# A minibinder against the helical face of an Hpt domain

A tryptophan, directly after a histidine in one of the target's helices, marks the site examined here on an Hpt domain-containing protein. The starting binder, a minibinder of 82 residues, lay across this site with its helices 3 and 4 and the loop between them. All structures and binding effects described here may be plausible, but they were computed, not measured.

Target sequence: MKLIDEEKAIECLGGEAVFHMACSHFLVEIDQMMQTLSEAVAQGDPQVISEKAHWVKGGLVYLHAGPSAEAAKNLQKAAPLGQSEIEAAYLSLQGEVARLKEALKHLSSESATT

Starting binder: NAEDFLEFLVDEEEREIVRRMSPEDREQIRRILDNARDIIDILFEEDADEDFSEEFVRMQFRFLRRFIRRVIELLRRRERAQ

A model of the two together, with the target as the first chain:
């Protein structure tokens, strides 16, 4: 499964130049999203965890990052089930985001200039 | 519509920059805004009954606001380079 549906993302963003800039932008934003989510998981409030996972899912869907978005959805659904389910889903999302960030670095470097 | 959505996302200075862009770049912004609204609508409809909150709405629009500002700057720089 593709980490990012690039063809769809380019279509929705109106071109390759905007898509490559979006990759650079999301690379910064995903760190902030994951920090916010980490704080929610540490607090342990299922409602807050679900809400923040839902927010993270929204950003990932906008980039058409299917596997990462599915992992965020799984955490959203795991939140009311208990701490064990939360921890497992959160670790899975962290793994997918790490893979996504690597892909974003490659894609954003195509627009880099001196 | 896309113009009302842009007014919601960015300030008057940024809107003036968009108004001075080429028709092609304005259309690109319009398409980006229309697609973003469609995605937000789907997210609200899919999860609205259990997960909708003012905080979710505010955070999603903050994300989009930051993104669209980056797009405006990118397109402005390209036009100036021509």
């Amino acid at each position: 499964m593709k980490l990012i549906d690039e063809e769809k993302a380019i279509e929705c963003l109106g071109g390759e130049a905007v898509f490559h800039m979006a990759c650079s932008h999301f690379l910064v934003e995903i760190d902030q999203m994951m920090q916010t989510l980490s704080e929610a998981v540490a607090q342990g409030d299922p409602q807050v965890i679900s809400e923040k996972a839902h927010w993270v899912k929204g950003g990932l869907v906008y980039l058409h990052a299917g596997p990462s978005a599915e992992a965020a959805k799984n955490l959203q659904k795991a939140a009311p089930l208990g701490q064990s389910e939360i921890e497992a889903a959160y670790l899975s999302l962290q793994g997918e985001v790490a893979r996504l960030k690597e892909a974003l670095k490659h894609l954003s470097s195509e627009s880099a200039t001196t | 519509n896309a113009e009302d959505f842009l007014e919601f996302l960015v300030d008057e200075e940024e809107r003036e920059i968009v108004r001075r862009m080429s028709p092609e770049d304005r259309e690109q912004i319009r398409r980006i805004l229309d697609n973003a609204r469609d995605i937000i609508d789907i997210l609200f409809e899919e999860d609205a009954d259990e997960d909708f909150s003012e905080e979710f709405v505010r955070m999603q629009f903050r994300f989009l606001r930051r993104f669209i500002r980056r797009v405006i700057e990118l397109l402005r720089r390209r036009e100036r380079a021509q």

In the starting model, binder helix 4 ran from target H54 and W55, past Y62 and H25, to M21. Helix 3 ran alongside it, from target C12 and L13 to K57 and G58. Each design was made from, and compared with, the best one so far, called the baseline. Substitutions always refer to the binder.

## The connecting loop and the middle of helix 4

The loop substitution D51→E was predicted to be harmless. Neither side chain made steady contact with the target, so lengthening it while keeping its charge probably mattered little. The baseline was kept.

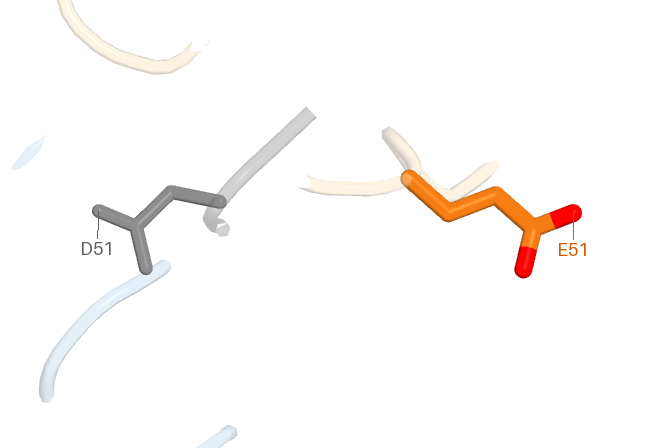
Binder D51→E, with the old binder laid onto the new pose and no target residue near enough to draw; close-ups show old side chains in gray, new ones in orange and target residues in blue. In every panel, a dashed line is a polar contact in that particular model; only those that persist from model to model count as bonds in the text.

R62→N and L64→Y together performed on a par with the baseline in silico. Binder R62 had only grazed target Q32, and the asparagine had no steady partner. Tyrosine at 64 packed against target Y62 as leucine had, while binder Q60 lost its hydrogen bond to the target's W55 backbone. The pair was not retained.

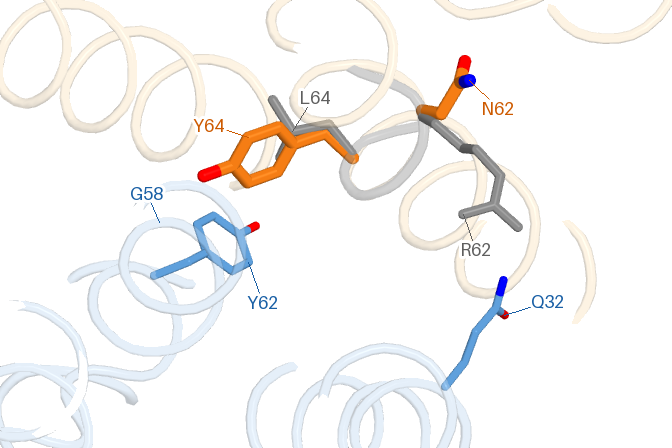
Binder L64→Y and R62→N, with target Q32, G58 and Y62.

For S53→L, also in the loop, the prediction was neutral. The serine's hydrogen bond to target E51 disappeared, but neighboring binder F52 began to pack against target Q47 and E51, which may have compensated. Serine stayed.

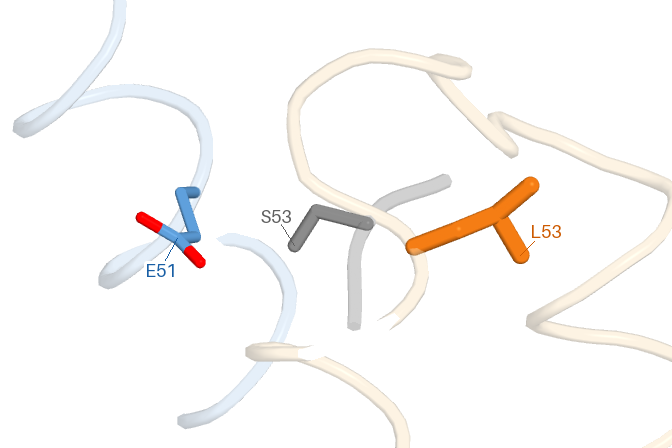
Binder S53→L beside target E51.

## The surfaces around target H25 and H54

F63→Y, in helix 4, outperformed the baseline in silico and was adopted. The phenylalanine had rested on target F26, E29, M33 and G59. The tyrosine left F26, kept the others, added packing on H25 and Y62, and hydrogen-bonded to H25 through its backbone. Binder L43 also reached target K57, R70 bonded to target S24, and Q60 moved its hydrogen bond from the target's W55 backbone to that of H54. A ring with a polar tip may suit this partly polar hollow, although no bond from the hydroxyl was evident.

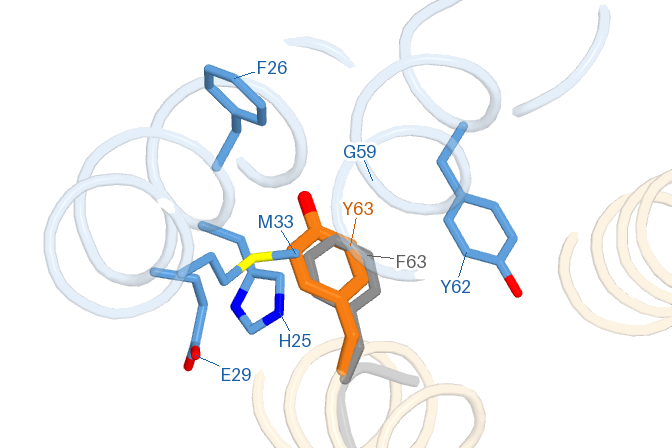
Binder F63→Y among target H25, F26, E29, M33, G59 and Y62.

Combining E50→K in the loop with R70→E in helix 4 was predicted to be harmful, and both were dropped. Position 50 went from slight contact with target Q76 to no steady contact. Glutamate at 70 kept the arginine's contacts with target M21 and H25 but not its hydrogen bond to S24. Target K57 also lost its salt bridge with binder D47 and its packing with L43. Either charge reversal could have been responsible.

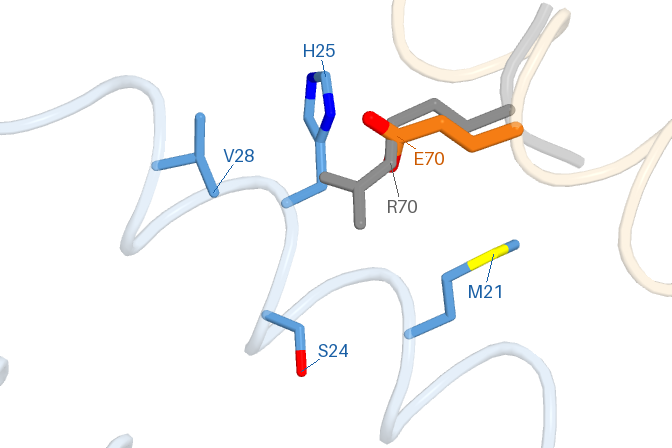
Binder R70→E, with target M21, S24, H25 and V28.

A design carrying L43→H in helix 3 underperformed in silico. Leucine had packed on target K57 and G58 and made a backbone hydrogen bond to H54. Histidine packed on H54 and K57 and bonded to H54, but the backbone bond and the G58 contact were gone, as was the bond from binder Q60 to the H54 backbone. The polar ring apparently gained less than it displaced in this setting, and leucine remained.

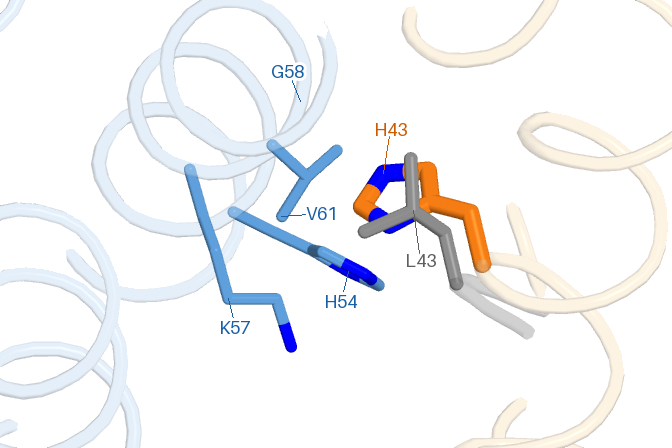
Binder L43→H, with target H54, K57, G58 and V61.

## The two ends of helix 4

F56→I and L74→Y were jointly predicted to be helpful and entered the baseline. Phenylalanine at 56 had covered target E51, H54 and W55, whereas isoleucine touched only E51. Binder F44 and Q60 now packed on H54, and the backbone of binder D51 bonded to target Q47, suggesting that the smaller side chain let its neighbors approach. At the far end, tyrosine packed on target M21 as leucine had, while binder R70 left it. Neither substitution was tested alone.

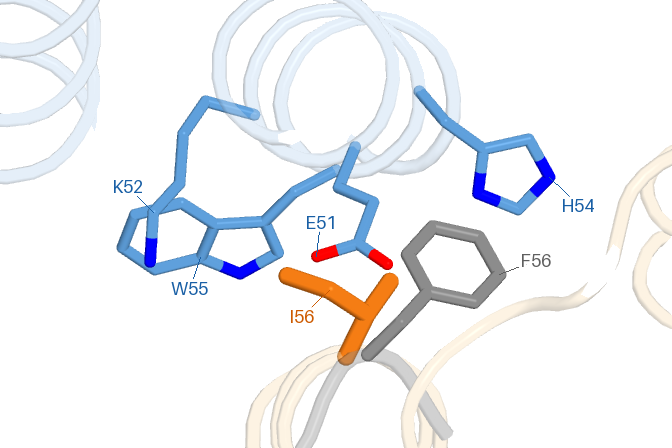
Binder F56→I, with target E51, K52, H54 and W55.

With Q60→E and R70→Q, the design outperformed the baseline in silico and replaced it. Glutamate at 60 kept the hydrogen bond to target H54 and the packing on H54 and W55, though not the bond to the H54 backbone. Glutamine at 70 still bonded to target H25 but no longer packed on it. Binder Q28 gained contacts at target L13 and G14, while several others lapsed, including the salt bridge from binder E55 to target K52. A carboxylate is a good acceptor for a histidine's NH, which may have helped, but the contacts did not clearly explain the gain.

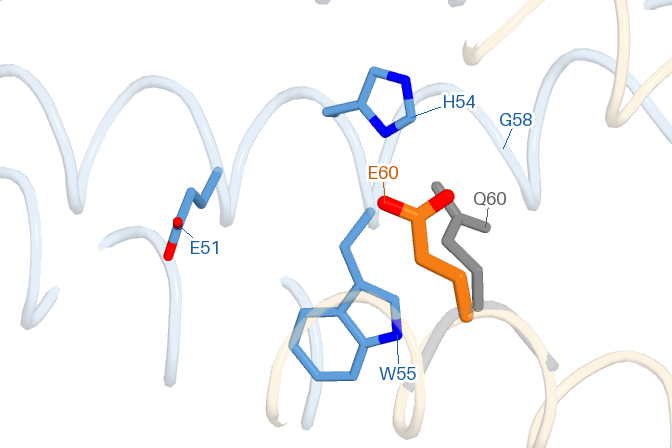
Binder Q60→E, with target E51, H54, W55 and G58.

E50→Q with the reversion Q70→R was predicted to be harmless and was not carried forward. Position 50, previously just brushing target Q47 and S50, hydrogen-bonded to S50, and arginine restored packing on target H25. Binder I32, M59 and V71 gained contacts while Q28 and F52 lost some. The tie hinted that glutamine at 70 was not essential to the preceding gain.

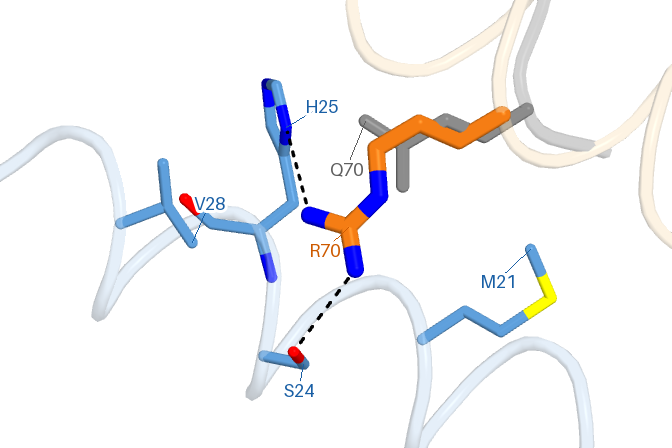
Binder Q70→R, with target M21, S24, H25 and V28.

## The central hydrophobic patch and its borders

Pairing I39→L in helix 3 with the reversion Y63→F underperformed in silico, so the baseline stood. Isoleucine had packed on target V61 and Y62, but leucine reached only Y62, and binder I56 lost contact with target W55. Phenylalanine kept all of the tyrosine's contacts and added target F26. The result agreed with the earlier preference for tyrosine, although the altered branching at 39 could also have contributed.

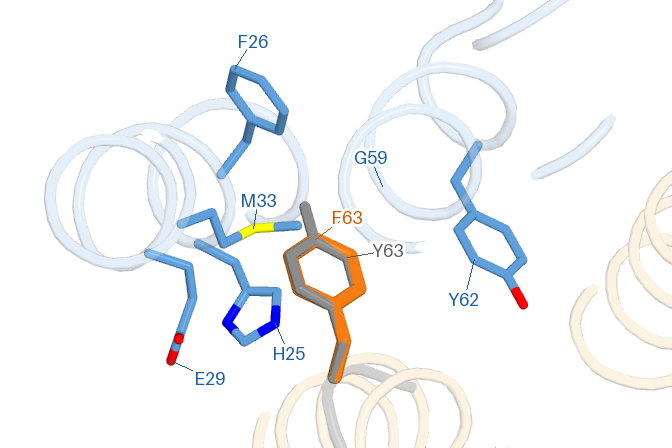
Binder Y63→F among target H25, F26, E29, M33, G59 and Y62.

I39→F together with F67→Y was predicted to be severely harmful and was discarded. The complex could no longer be modelled with confidence, so new contacts could not be read. Binder I39 had sat on target V61 and Y62, and F67 against L13, M21, A22 and H25. Extra bulk at 39, or a hydroxyl pushed into the largely nonpolar pocket at 67, could each have spoiled the fit.

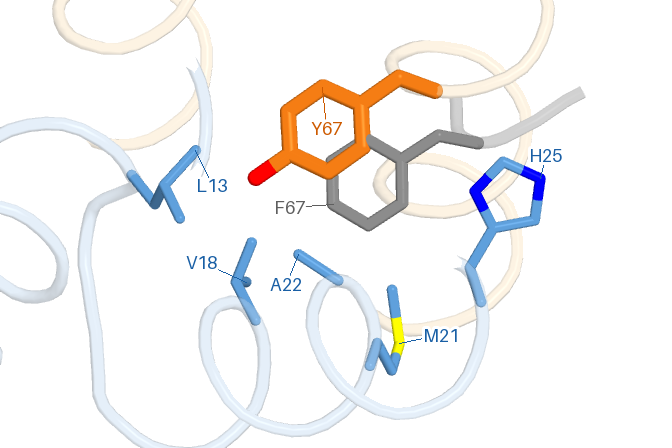
Binder F67→Y, with target L13, V18, M21, A22 and H25.

The design with R31→I in helix 3 and E60→D underperformed in silico and was set aside. Arginine had packed on target C12, whereas isoleucine only skimmed E11, C12 and G14. Aspartate still bonded to target H54 but lost the packing on H54 and W55, probably because it is one methylene shorter. The binder shifted, gaining contacts through its E46 and F52 while its L43 came away from target H54, K57 and G58. The two effects could not be separated.

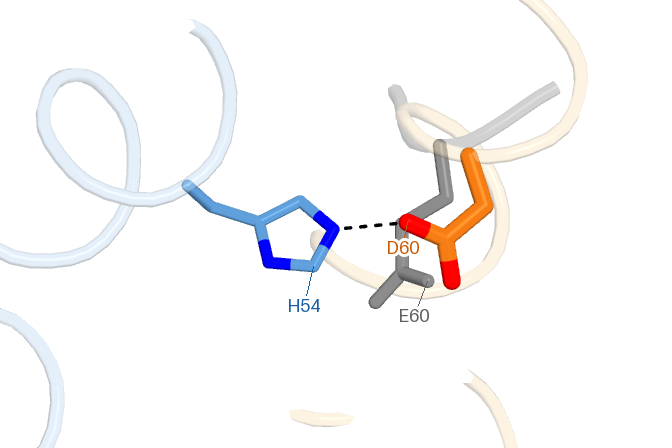
Binder E60→D beside target H54, with the old binder laid onto the new pose.

## The helix bearing target H54 and W55

L43→H, tried again on the current baseline, was predicted to be helpful and was adopted. This time histidine kept the leucine's backbone bond to target H54 and its packing on K57 and G58. It added packing on H54 and hydrogen bonds to that residue's side chain and to the H54 and G58 backbone. Binder E60 also bonded to the target's W55 backbone, and I32 and V71 gained packing while Q28 lost some contact. Positions 56, 60, 70 and 74 had changed since the earlier attempt. Because 56 and 60 lay on the same target helix, they were the likelier reason the ring now fitted.

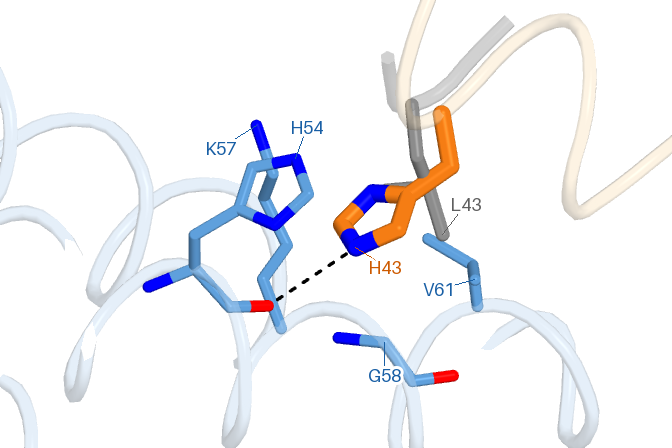
Binder L43→H, with target H54, K57, G58 and V61.

M59→K made no appreciable difference in silico, and methionine was kept. Lysine packed on target W55 as methionine had, presumably through its aliphatic stem. It brought a positive charge near target K52, and binder I56 lost contact with that residue, but neither carried an evident cost.

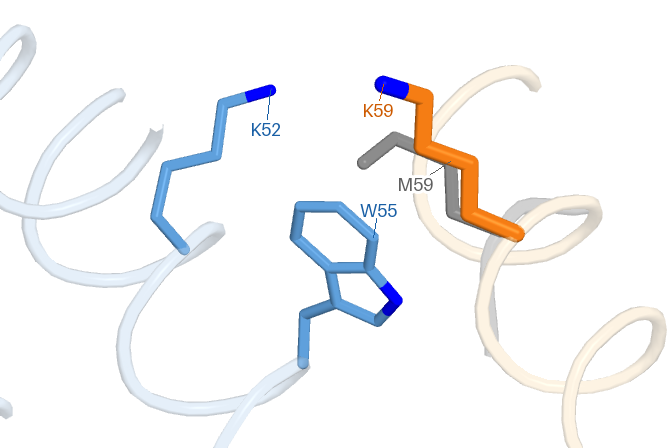
Binder M59→K, with target K52 and W55.

The substitution I56→N was predicted to be harmless but was not retained. Isoleucine had packed on target E51, K52 and W55. Asparagine kept the E51 packing and hydrogen-bonded to the E51 backbone and to K52, while binder H43 and E60 lost bonds to the target backbone at G58 and W55, respectively. The polar gains seemed to balance the losses.

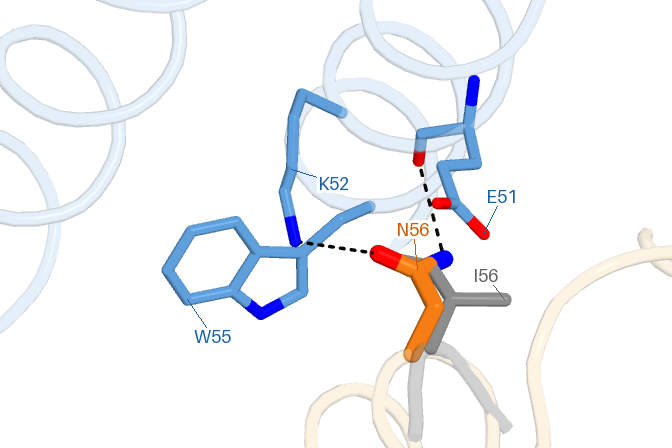
Binder I56→N, with target E51, K52 and W55.

## Along helix 4, from target Y62 to H25

F61→L and V71→I, taken together, underperformed in silico and were dropped. Position 61 had no steady target contact in either form, and position 71 packed on target M21 in both. Elsewhere, binder H43 and E50 gained contacts, but I32 and F67 left target L13 and Q28 lost its bond to the G14 backbone. Altered packing within the binder, or added bulk at 71, may have loosened that end of the interface.

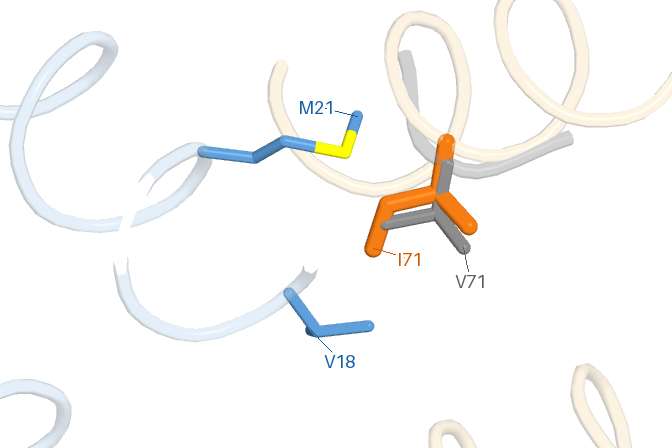
Binder V71→I, with target V18 and M21.

For L64→G, the predicted effect was severely harmful, and leucine stayed. It had packed on target Y62, and without it no reliable pose emerged. Glycine removes that surface and tends to destabilize helices. Since tyrosine had been tolerated here in an earlier pair, the position seemed to need a substantial side chain more than leucine specifically.

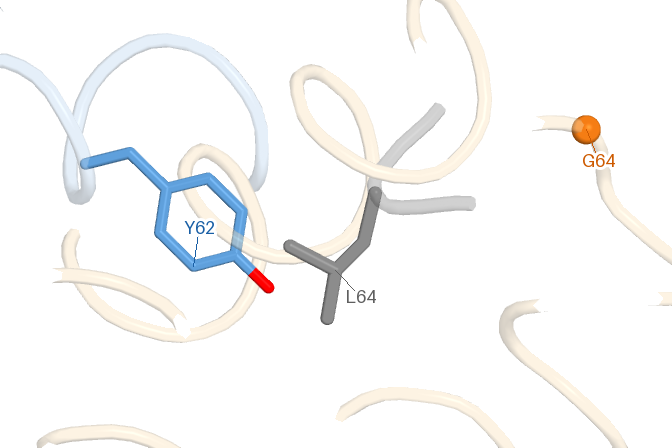
Binder L64→G beside target Y62, with the variant laid onto the earlier design's pose.

R66→Y underperformed in silico and was not kept. The arginine's salt bridge with target E29 gave way to ring packing on H25. Binder I32 also left target V18, and E60 lost its bond to the W55 backbone. A neutral ring was probably a poor replacement for a positive charge beside the acidic E29.

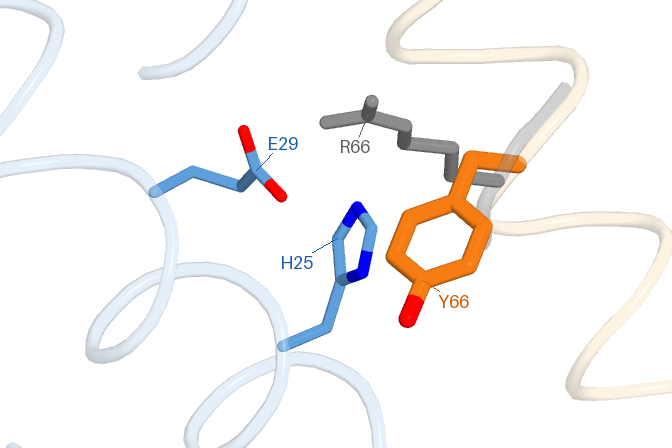
Binder R66→Y, with target H25 and E29.

Introducing F52→L in the loop with Q70→F was predicted to be harmful, leaving the baseline unchanged. Leucine packed on target E51 and H54 as phenylalanine had, but position 70 exchanged its hydrogen bond to target H25 for packing alone. Binder H43 lost its backbone bond to H54, and I56 lost contact with target W55. The smaller loop residue, the missing polar partner for H25, or both could have accounted for the decline.

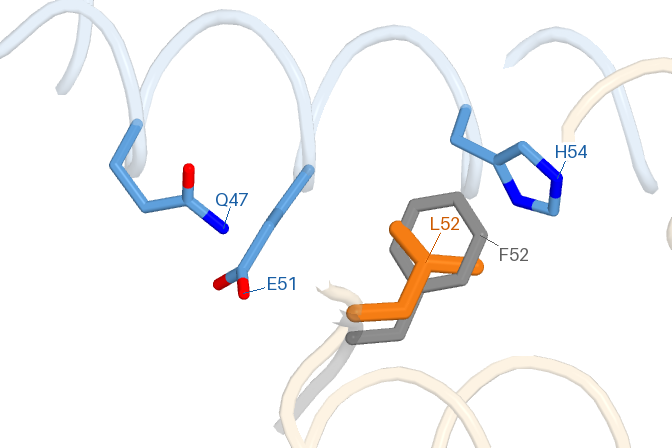
Binder F52→L, with target Q47, E51 and H54.

## The complete interface

The best design carried L43→H, F56→I, Q60→E, F63→Y, R70→Q and L74→Y. It far outperformed the starting binder in silico, and its interface was predicted with confidence.

Final binder: NAEDFLEFLVDEEEREIVRRMSPEDREQIRRILDNARDIIDIHFEEDADEDFSEEIVRMEFRYLRRFIRQVIEYLRRRERAQ

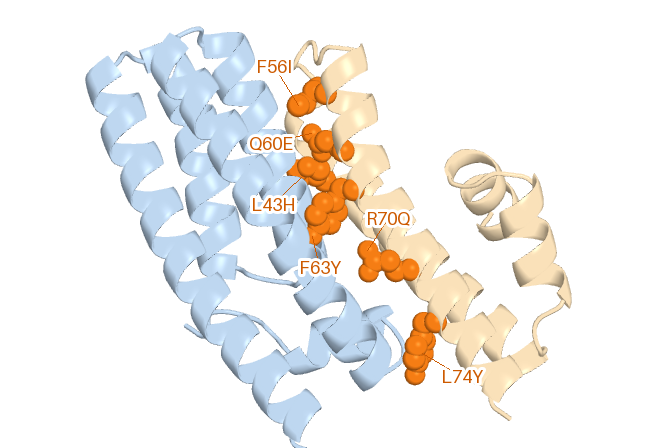
The whole final complex, with the target in pale blue, the binder in pale orange and side chains that differ from the start as orange spheres.

## What the predictions favor

The predictions favored a closely fitted hydrophobic center. Binder I39 and L64 covered target Y62, F67 filled the pocket by L13 and M21, and I32, V71 and Y74 extended that patch. Tyrosine was preferred to phenylalanine at 63, between target H25, E29 and M33. Glycine at 64 and the combined enlargement of 39 and 67 were the most damaging changes.

Around target H54 and W55, the models favored side chains that both packed and hydrogen-bonded: glutamate at binder 60 and histidine at 43, the latter only after other positions had changed. Isoleucine and asparagine served equally at 56, as did methionine and lysine at 59.

At the edges, the predictions supported arginine at binder 66 opposite target E29, and glutamine or arginine at 70 to bond with H25. Binder E46 and D47 supplied negative charge opposite target K57. Loop positions 51 and 53 tolerated the substitutions tried but offered no gain. Changes to avoid included tyrosine at 66 and, on the weaker evidence of paired substitutions, aspartate at 60 and glutamate or phenylalanine at 70.